Nanobody variants against ribosomal protein bS6

The nanobody covered a largely hydrophobic face of the beta sheet of small ribosomal subunit protein bS6 from Planctomycetota, along with a neighbouring loop and helix. Nothing was measured here, and all structures and outcomes came from computational prediction. Residues are numbered sequentially along each chain, not by an antibody scheme.

Target sequence: MTVYEGMFILDSTKYSRDPDTVTGQLNDLVTEHGGTVLVSQLWDERKLAYPINGQRKGSYWLIYFSIDGTKLAALERQCELNENVLRRLILKIDPRLAEPLVQHAQAGNSSPKPAQTTVEK

Starting nanobody: EVQLLESGGGLVQPGGSLRLSCAASGFTLDNYAISWVRQAPGKGPEWVSGILDGLGALYYARSVEGRFTISRDNSKNTLYLQMNSLRAEDTAVYYCAKGGSISVFFDLKYFDHRGQGTLVTVSS

In the starting design, CDR2 lay across target Met7, Ile9, Trp43 and Ala49. CDR3 residues Ser101, Ile102 and Ser103 hydrogen-bonded to target Glu5, while binder Tyr110 rested on the helix at Leu97 and Leu101.

The first variant, F106L, replaced a CDR3 phenylalanine that grazed target Ser111 and Pro112. Computed binding went down. The leucine packed against Pro112 and Pro114 in the target's tail, so the contacts did not explain the loss.

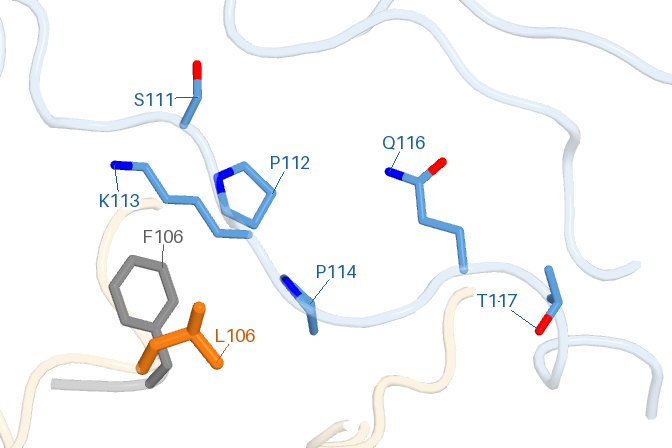
F106L near target Ser111, Pro112 and Pro114, with the old side chain gray, the new one orange and target residues blue. Only one of the repeated predictions is pictured each time, with dashes for its possible hydrogen bonds; only those that persist from model to model count as bonds in the text.

L55Q changed a CDR2 leucine that sat against target Met7, Ile9, Arg88 and Leu89 and made a backbone hydrogen bond to Tyr60. The variant was far inferior by the score. No reliable pose emerged, possibly because a polar amide suited this greasy patch poorly.

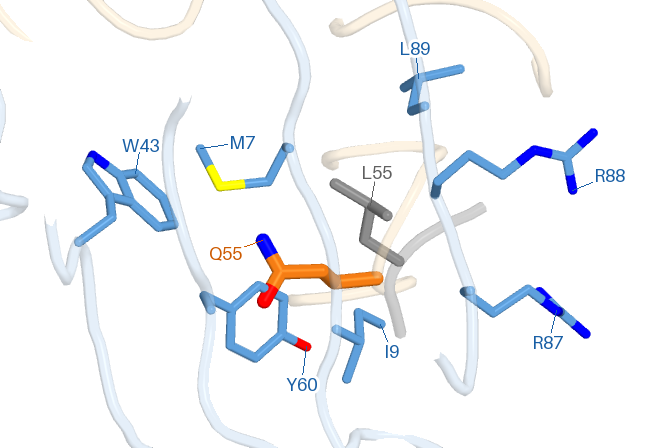
L55Q laid onto the earlier pose, near target Met7, Ile9, Tyr60 and Leu89.

L55F replaced the same leucine on the Met7 and Ile9 patch with an aromatic residue. Computed binding stayed about level, and leucine was retained. The ring contacted target Met7, Ile9, Tyr60 and Leu89 without the backbone hydrogen bond, and binder Phe106 settled against target Ser111. Hydrophobic character seemed to matter more here than exact shape.

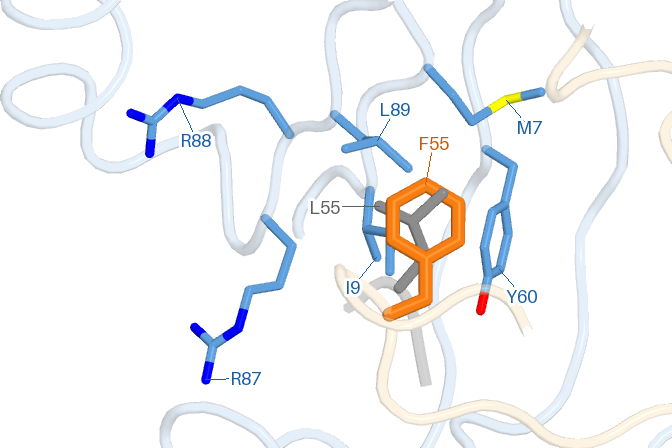
L55F among target Met7, Ile9, Tyr60 and Leu89.

N31D, A57S and I102L came together. Binder Asn31 and Ala57 had only brushed target Leu89 and Tyr60, respectively, whereas Ile102 packed against Glu5, Met7, Leu89 and Leu91. Computed binding went down sharply. The nanobody shifted: its Asp31 grazed target Leu91, its Ser57 hydrogen-bonded to Tyr60, and its Leu102 kept the isoleucine's contacts except Met7. The loss could not be assigned to any one substitution.

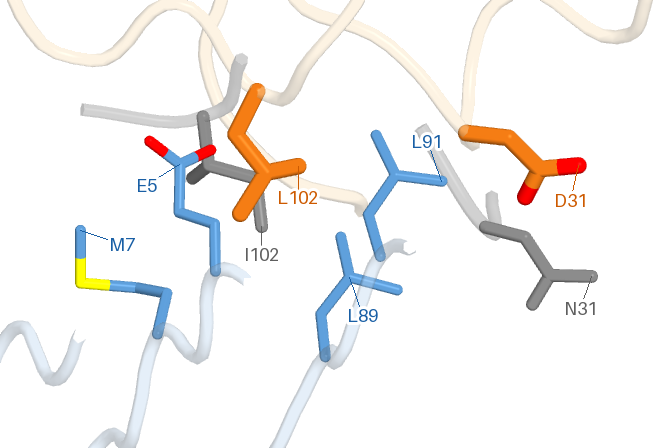
I102L and N31D with target Glu5, Met7, Leu89 and Leu91.

The next variant combined Y59H, G100S and F106N. In CDR2, Tyr59 had lain against target Trp43 and Arg46 and hydrogen-bonded to Asp44. In CDR3, Gly100 had skimmed target Leu91 and Ile93, and Phe106 the tail. The result was comparable by the score and was not carried forward. His59 held only a hydrogen bond to target Arg46 and Ser100 stayed peripheral, while binder Asn106 and Val104 packed against target Pro112 and Leu101, respectively. Gains may have offset losses.

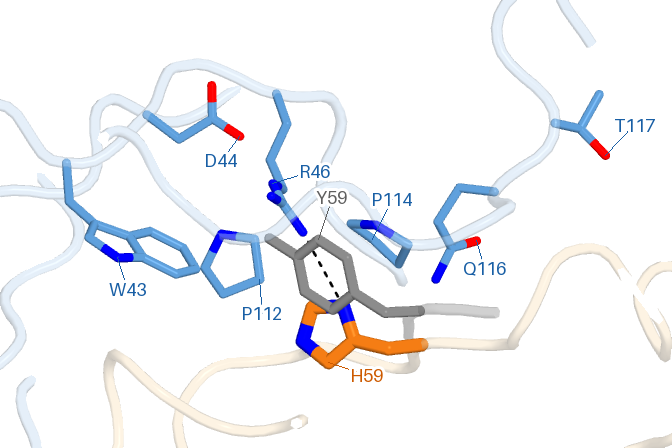
Y59H beside target Trp43, Asp44 and Arg46.

S101R exchanged a CDR3 serine that hydrogen-bonded to target Glu5 and touched Leu101. Computed binding went down steeply, and the complex could not be modelled with confidence. Although arginine can pair with glutamate, it was probably too long for the space between sheet and helix.

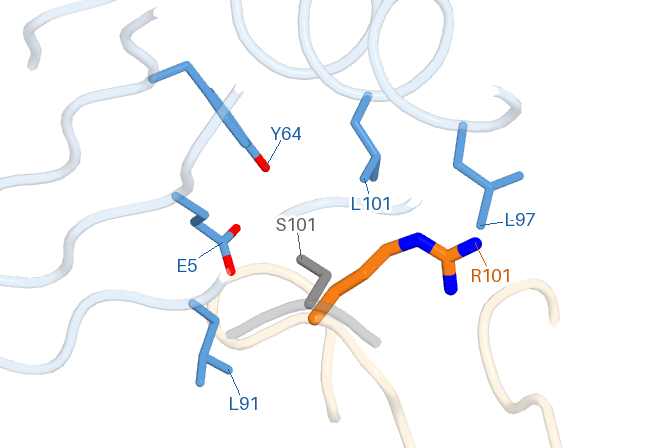
S101R near target Glu5, Tyr64, Leu97 and Leu101.

V104R altered a CDR3 valine that barely reached Leu101 and His104 on the target's helix. This variant was superior by the score and replaced the start as the best design so far. The arginine packed against both residues and hydrogen-bonded to the histidine. Its long chain likely spanned a gap that valine could not, offering carbon for packing and a polar tip for bonding.

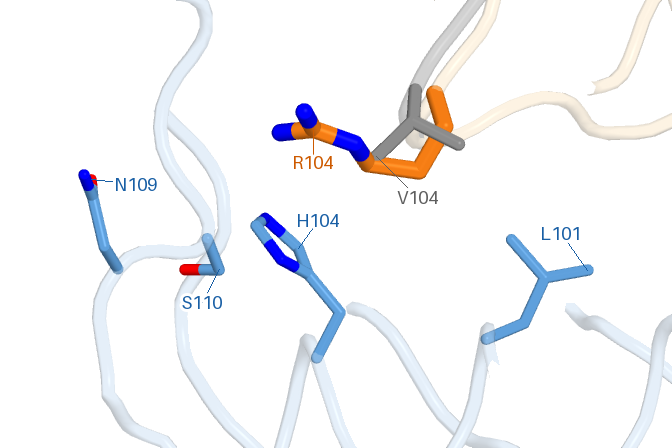
V104R beside target Leu101 and His104.

On that background, A57K, I102S and Y110F changed residues that touched, in turn, target Arg46, the sheet around Met7 and Leu89, and the helix at Leu97 and Leu101. The combination proved far inferior by the score. It gave no dependable pose. Putting a small polar serine over the hydrophobic sheet was a plausible cause, but that substitution was not isolated.

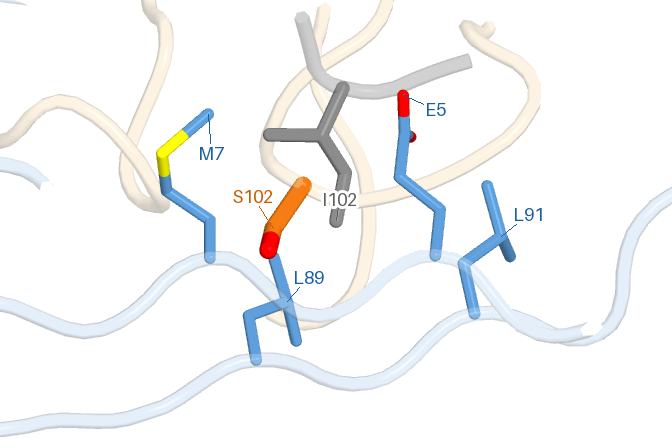
I102S laid onto the earlier pose, with target Glu5, Met7, Leu89 and Leu91.

Another variant carried Y59W, S101R and Y110F. Binder Tyr59 had contacted target Trp43, Asp44, Arg46 and Pro112, Ser101 had bonded to Glu5, and Tyr110 had leaned on the helix. Computed binding went down by a wide margin, and the nanobody's placement was uncertain. S101R had done the same alone and may have been sufficient, leaving the effect of the aromatic exchanges unknown.

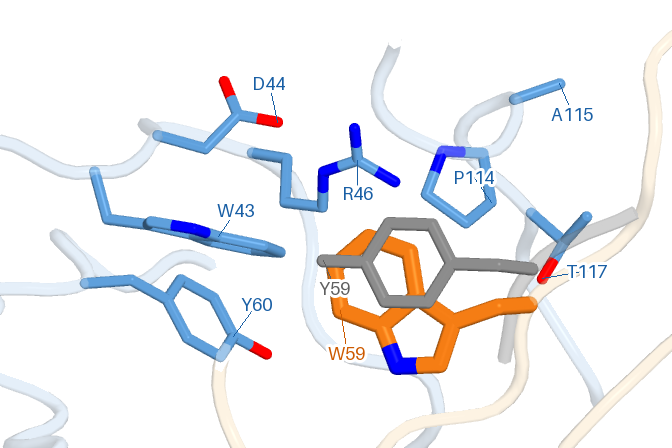
Y59W near target Trp43, Asp44 and Arg46.

I102W enlarged the CDR3 isoleucine lying on target Glu5, Met7, Leu89 and Leu91. By the score, it was inferior to the best design so far. Tryptophan kept those contacts and added a hydrogen bond to the Leu89 backbone. However, binder Leu55 lost its contacts with target Met7, Leu89 and Tyr60, while binder Leu52 and Asp53 engaged that tyrosine. The bulky ring apparently crowded Leu55 on the patch that CDR2 and CDR3 shared.

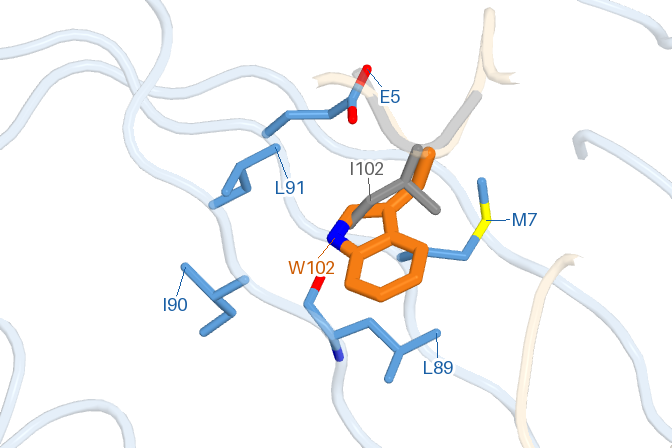
I102W with target Glu5, Met7, Leu89 and Leu91.

I102L, now alone, swapped the same sheet-facing isoleucine for its isomer. Computed binding went up, and the substitution joined V104R in the best design so far. Leucine touched the same target residues and kept the backbone hydrogen bond to Glu5, so the contacts did not account for the gain, though its branching may have fitted better. The earlier loss with N31D and A57S therefore probably arose from those partners or from the different background.

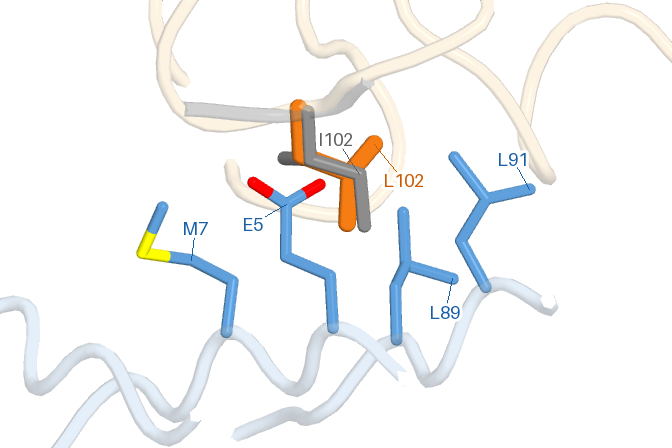
I102L against target Glu5, Met7, Leu89 and Leu91.

N31G, I34M and F105A followed as a set. In CDR1, Asn31 had grazed target Leu89 and Ile34 had made no lasting contact, while Phe105 in CDR3 had packed against target Trp43 and Pro112. The set was far inferior by the score. Gly31 brushed target Leu91, and neither Met34 nor Ala105 held a contact. The pose moved, separating binder Trp47 from target Pro114, Leu55 from Arg88, and the Leu58 backbone from Arg46. Uncovering Trp43 may have contributed, as may changes in CDR1 shape.

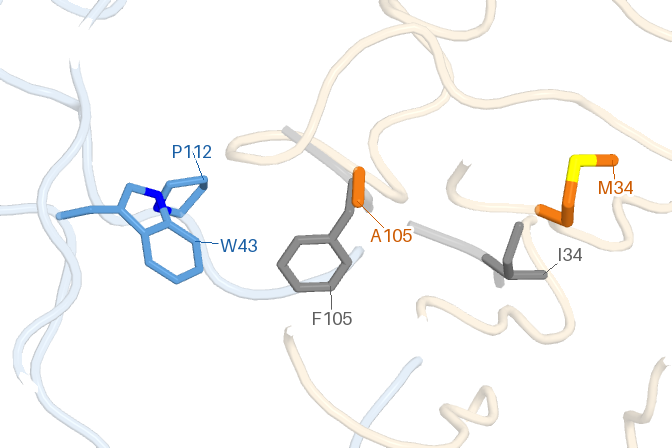
F105A and I34M, with target Trp43 and Pro112.

D30S, L58I and G99S spanned the three CDRs. Binder Asp30 had lightly touched target Leu89, Leu58 had rested on Ala49 with a backbone hydrogen bond to Arg46, and Gly99 had lacked any stable contact. Computed binding went up, and all three were carried forward. Their own contacts were unchanged, but binder Gly56 gained a backbone hydrogen bond to target Tyr50, and binder Phe106 reached Lys113. The benefit was perhaps indirect, through loop positioning, and no single substitution could be credited.

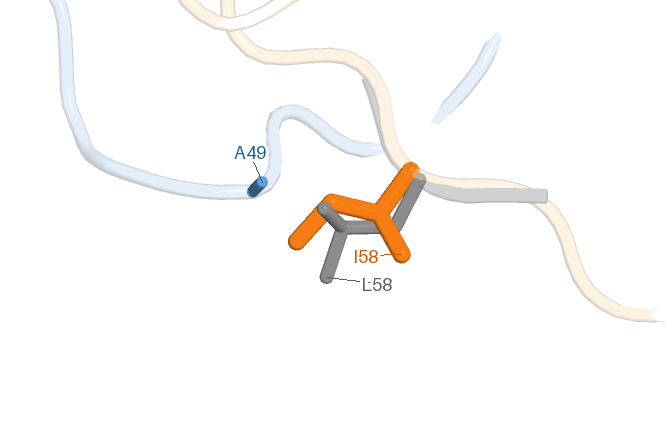
L58I beside target Ala49.

F106Y added a hydroxyl to the CDR3 ring lying along target Pro112, Lys113 and Pro114. Computed binding was essentially unchanged, so phenylalanine stayed. Tyrosine packed only against Pro112, suggesting that the other tail contacts added little.

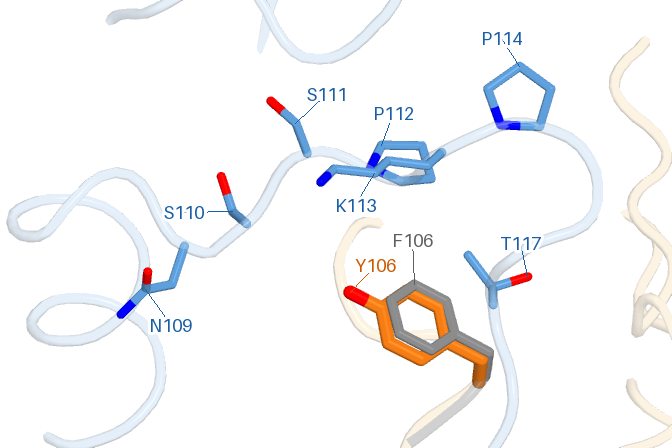
F106Y along target Pro112, Lys113 and Pro114.

L55R put a charged residue in place of the CDR2 leucine covering target Met7, Ile9, Arg88 and Leu89. The variant came out inferior by the score. Arginine left that patch for target Tyr50 and Ile52, made a backbone hydrogen bond with Ala49, and lay close to Arg87. Binder Leu52 moved onto target Met7 and Trp43, while binder Asp53 and Gly56 lost their hydrogen bonds to the target loop. Lost hydrophobic packing and repulsion from Arg87 were likely reasons.

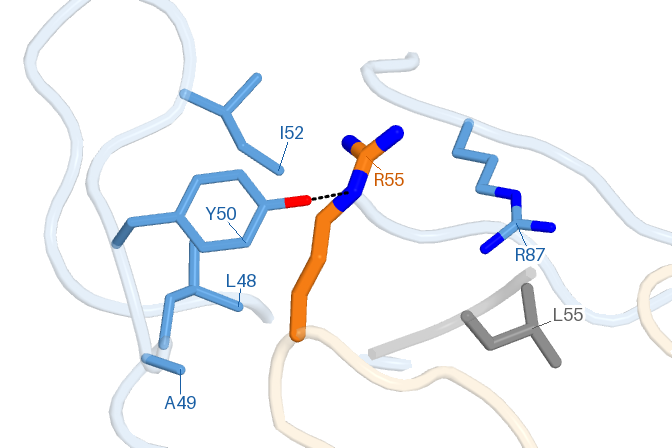
L55R near target Ala49, Tyr50, Ile52 and Arg87, with the old binder laid onto the new pose.

The best design overall carried D30S, L58I, G99S, I102L and V104R. It was far superior to the start by the score, and its interface was predicted with confidence.

Final nanobody: EVQLLESGGGLVQPGGSLRLSCAASGFTLSNYAISWVRQAPGKGPEWVSGILDGLGAIYYARSVEGRFTISRDNSKNTLYLQMNSLRAEDTAVYYCAKSGSLSRFFDLKYFDHRGQGTLVTVSS

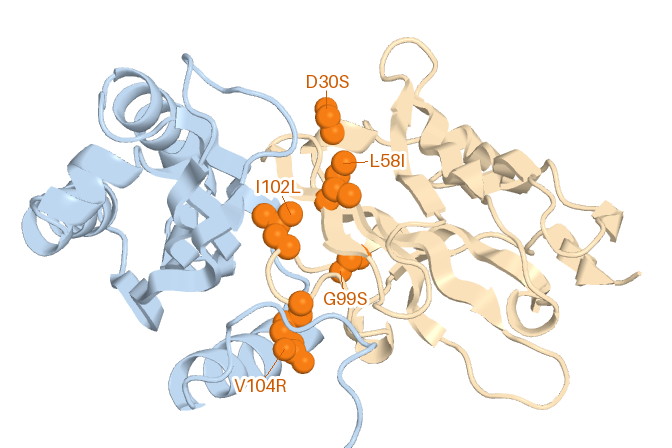
The final complex, with the target pale blue, the binder pale orange and side chains that differ from the start as orange spheres.

Overall, the predictions favored hydrophobic side chains over the target's Met7 and Leu89 patch: leucine or phenylalanine at binder position 55, and leucine ahead of isoleucine, with tryptophan behind both, at 102. Beside them, small serines at binder 101 and 103 hydrogen-bonded to target Glu5, and arginine was preferred to valine at 104, where it reached the helix. Binder Tyr59 and Phe105 covered target Trp43, and binder Tyr110 covered the helix leucines, although these and Ser103 were never varied alone. At binder 106, either phenylalanine or tyrosine served. The predictions disfavored glutamine or arginine at 55, arginine at 101, excess bulk at 102 and leucine at 106.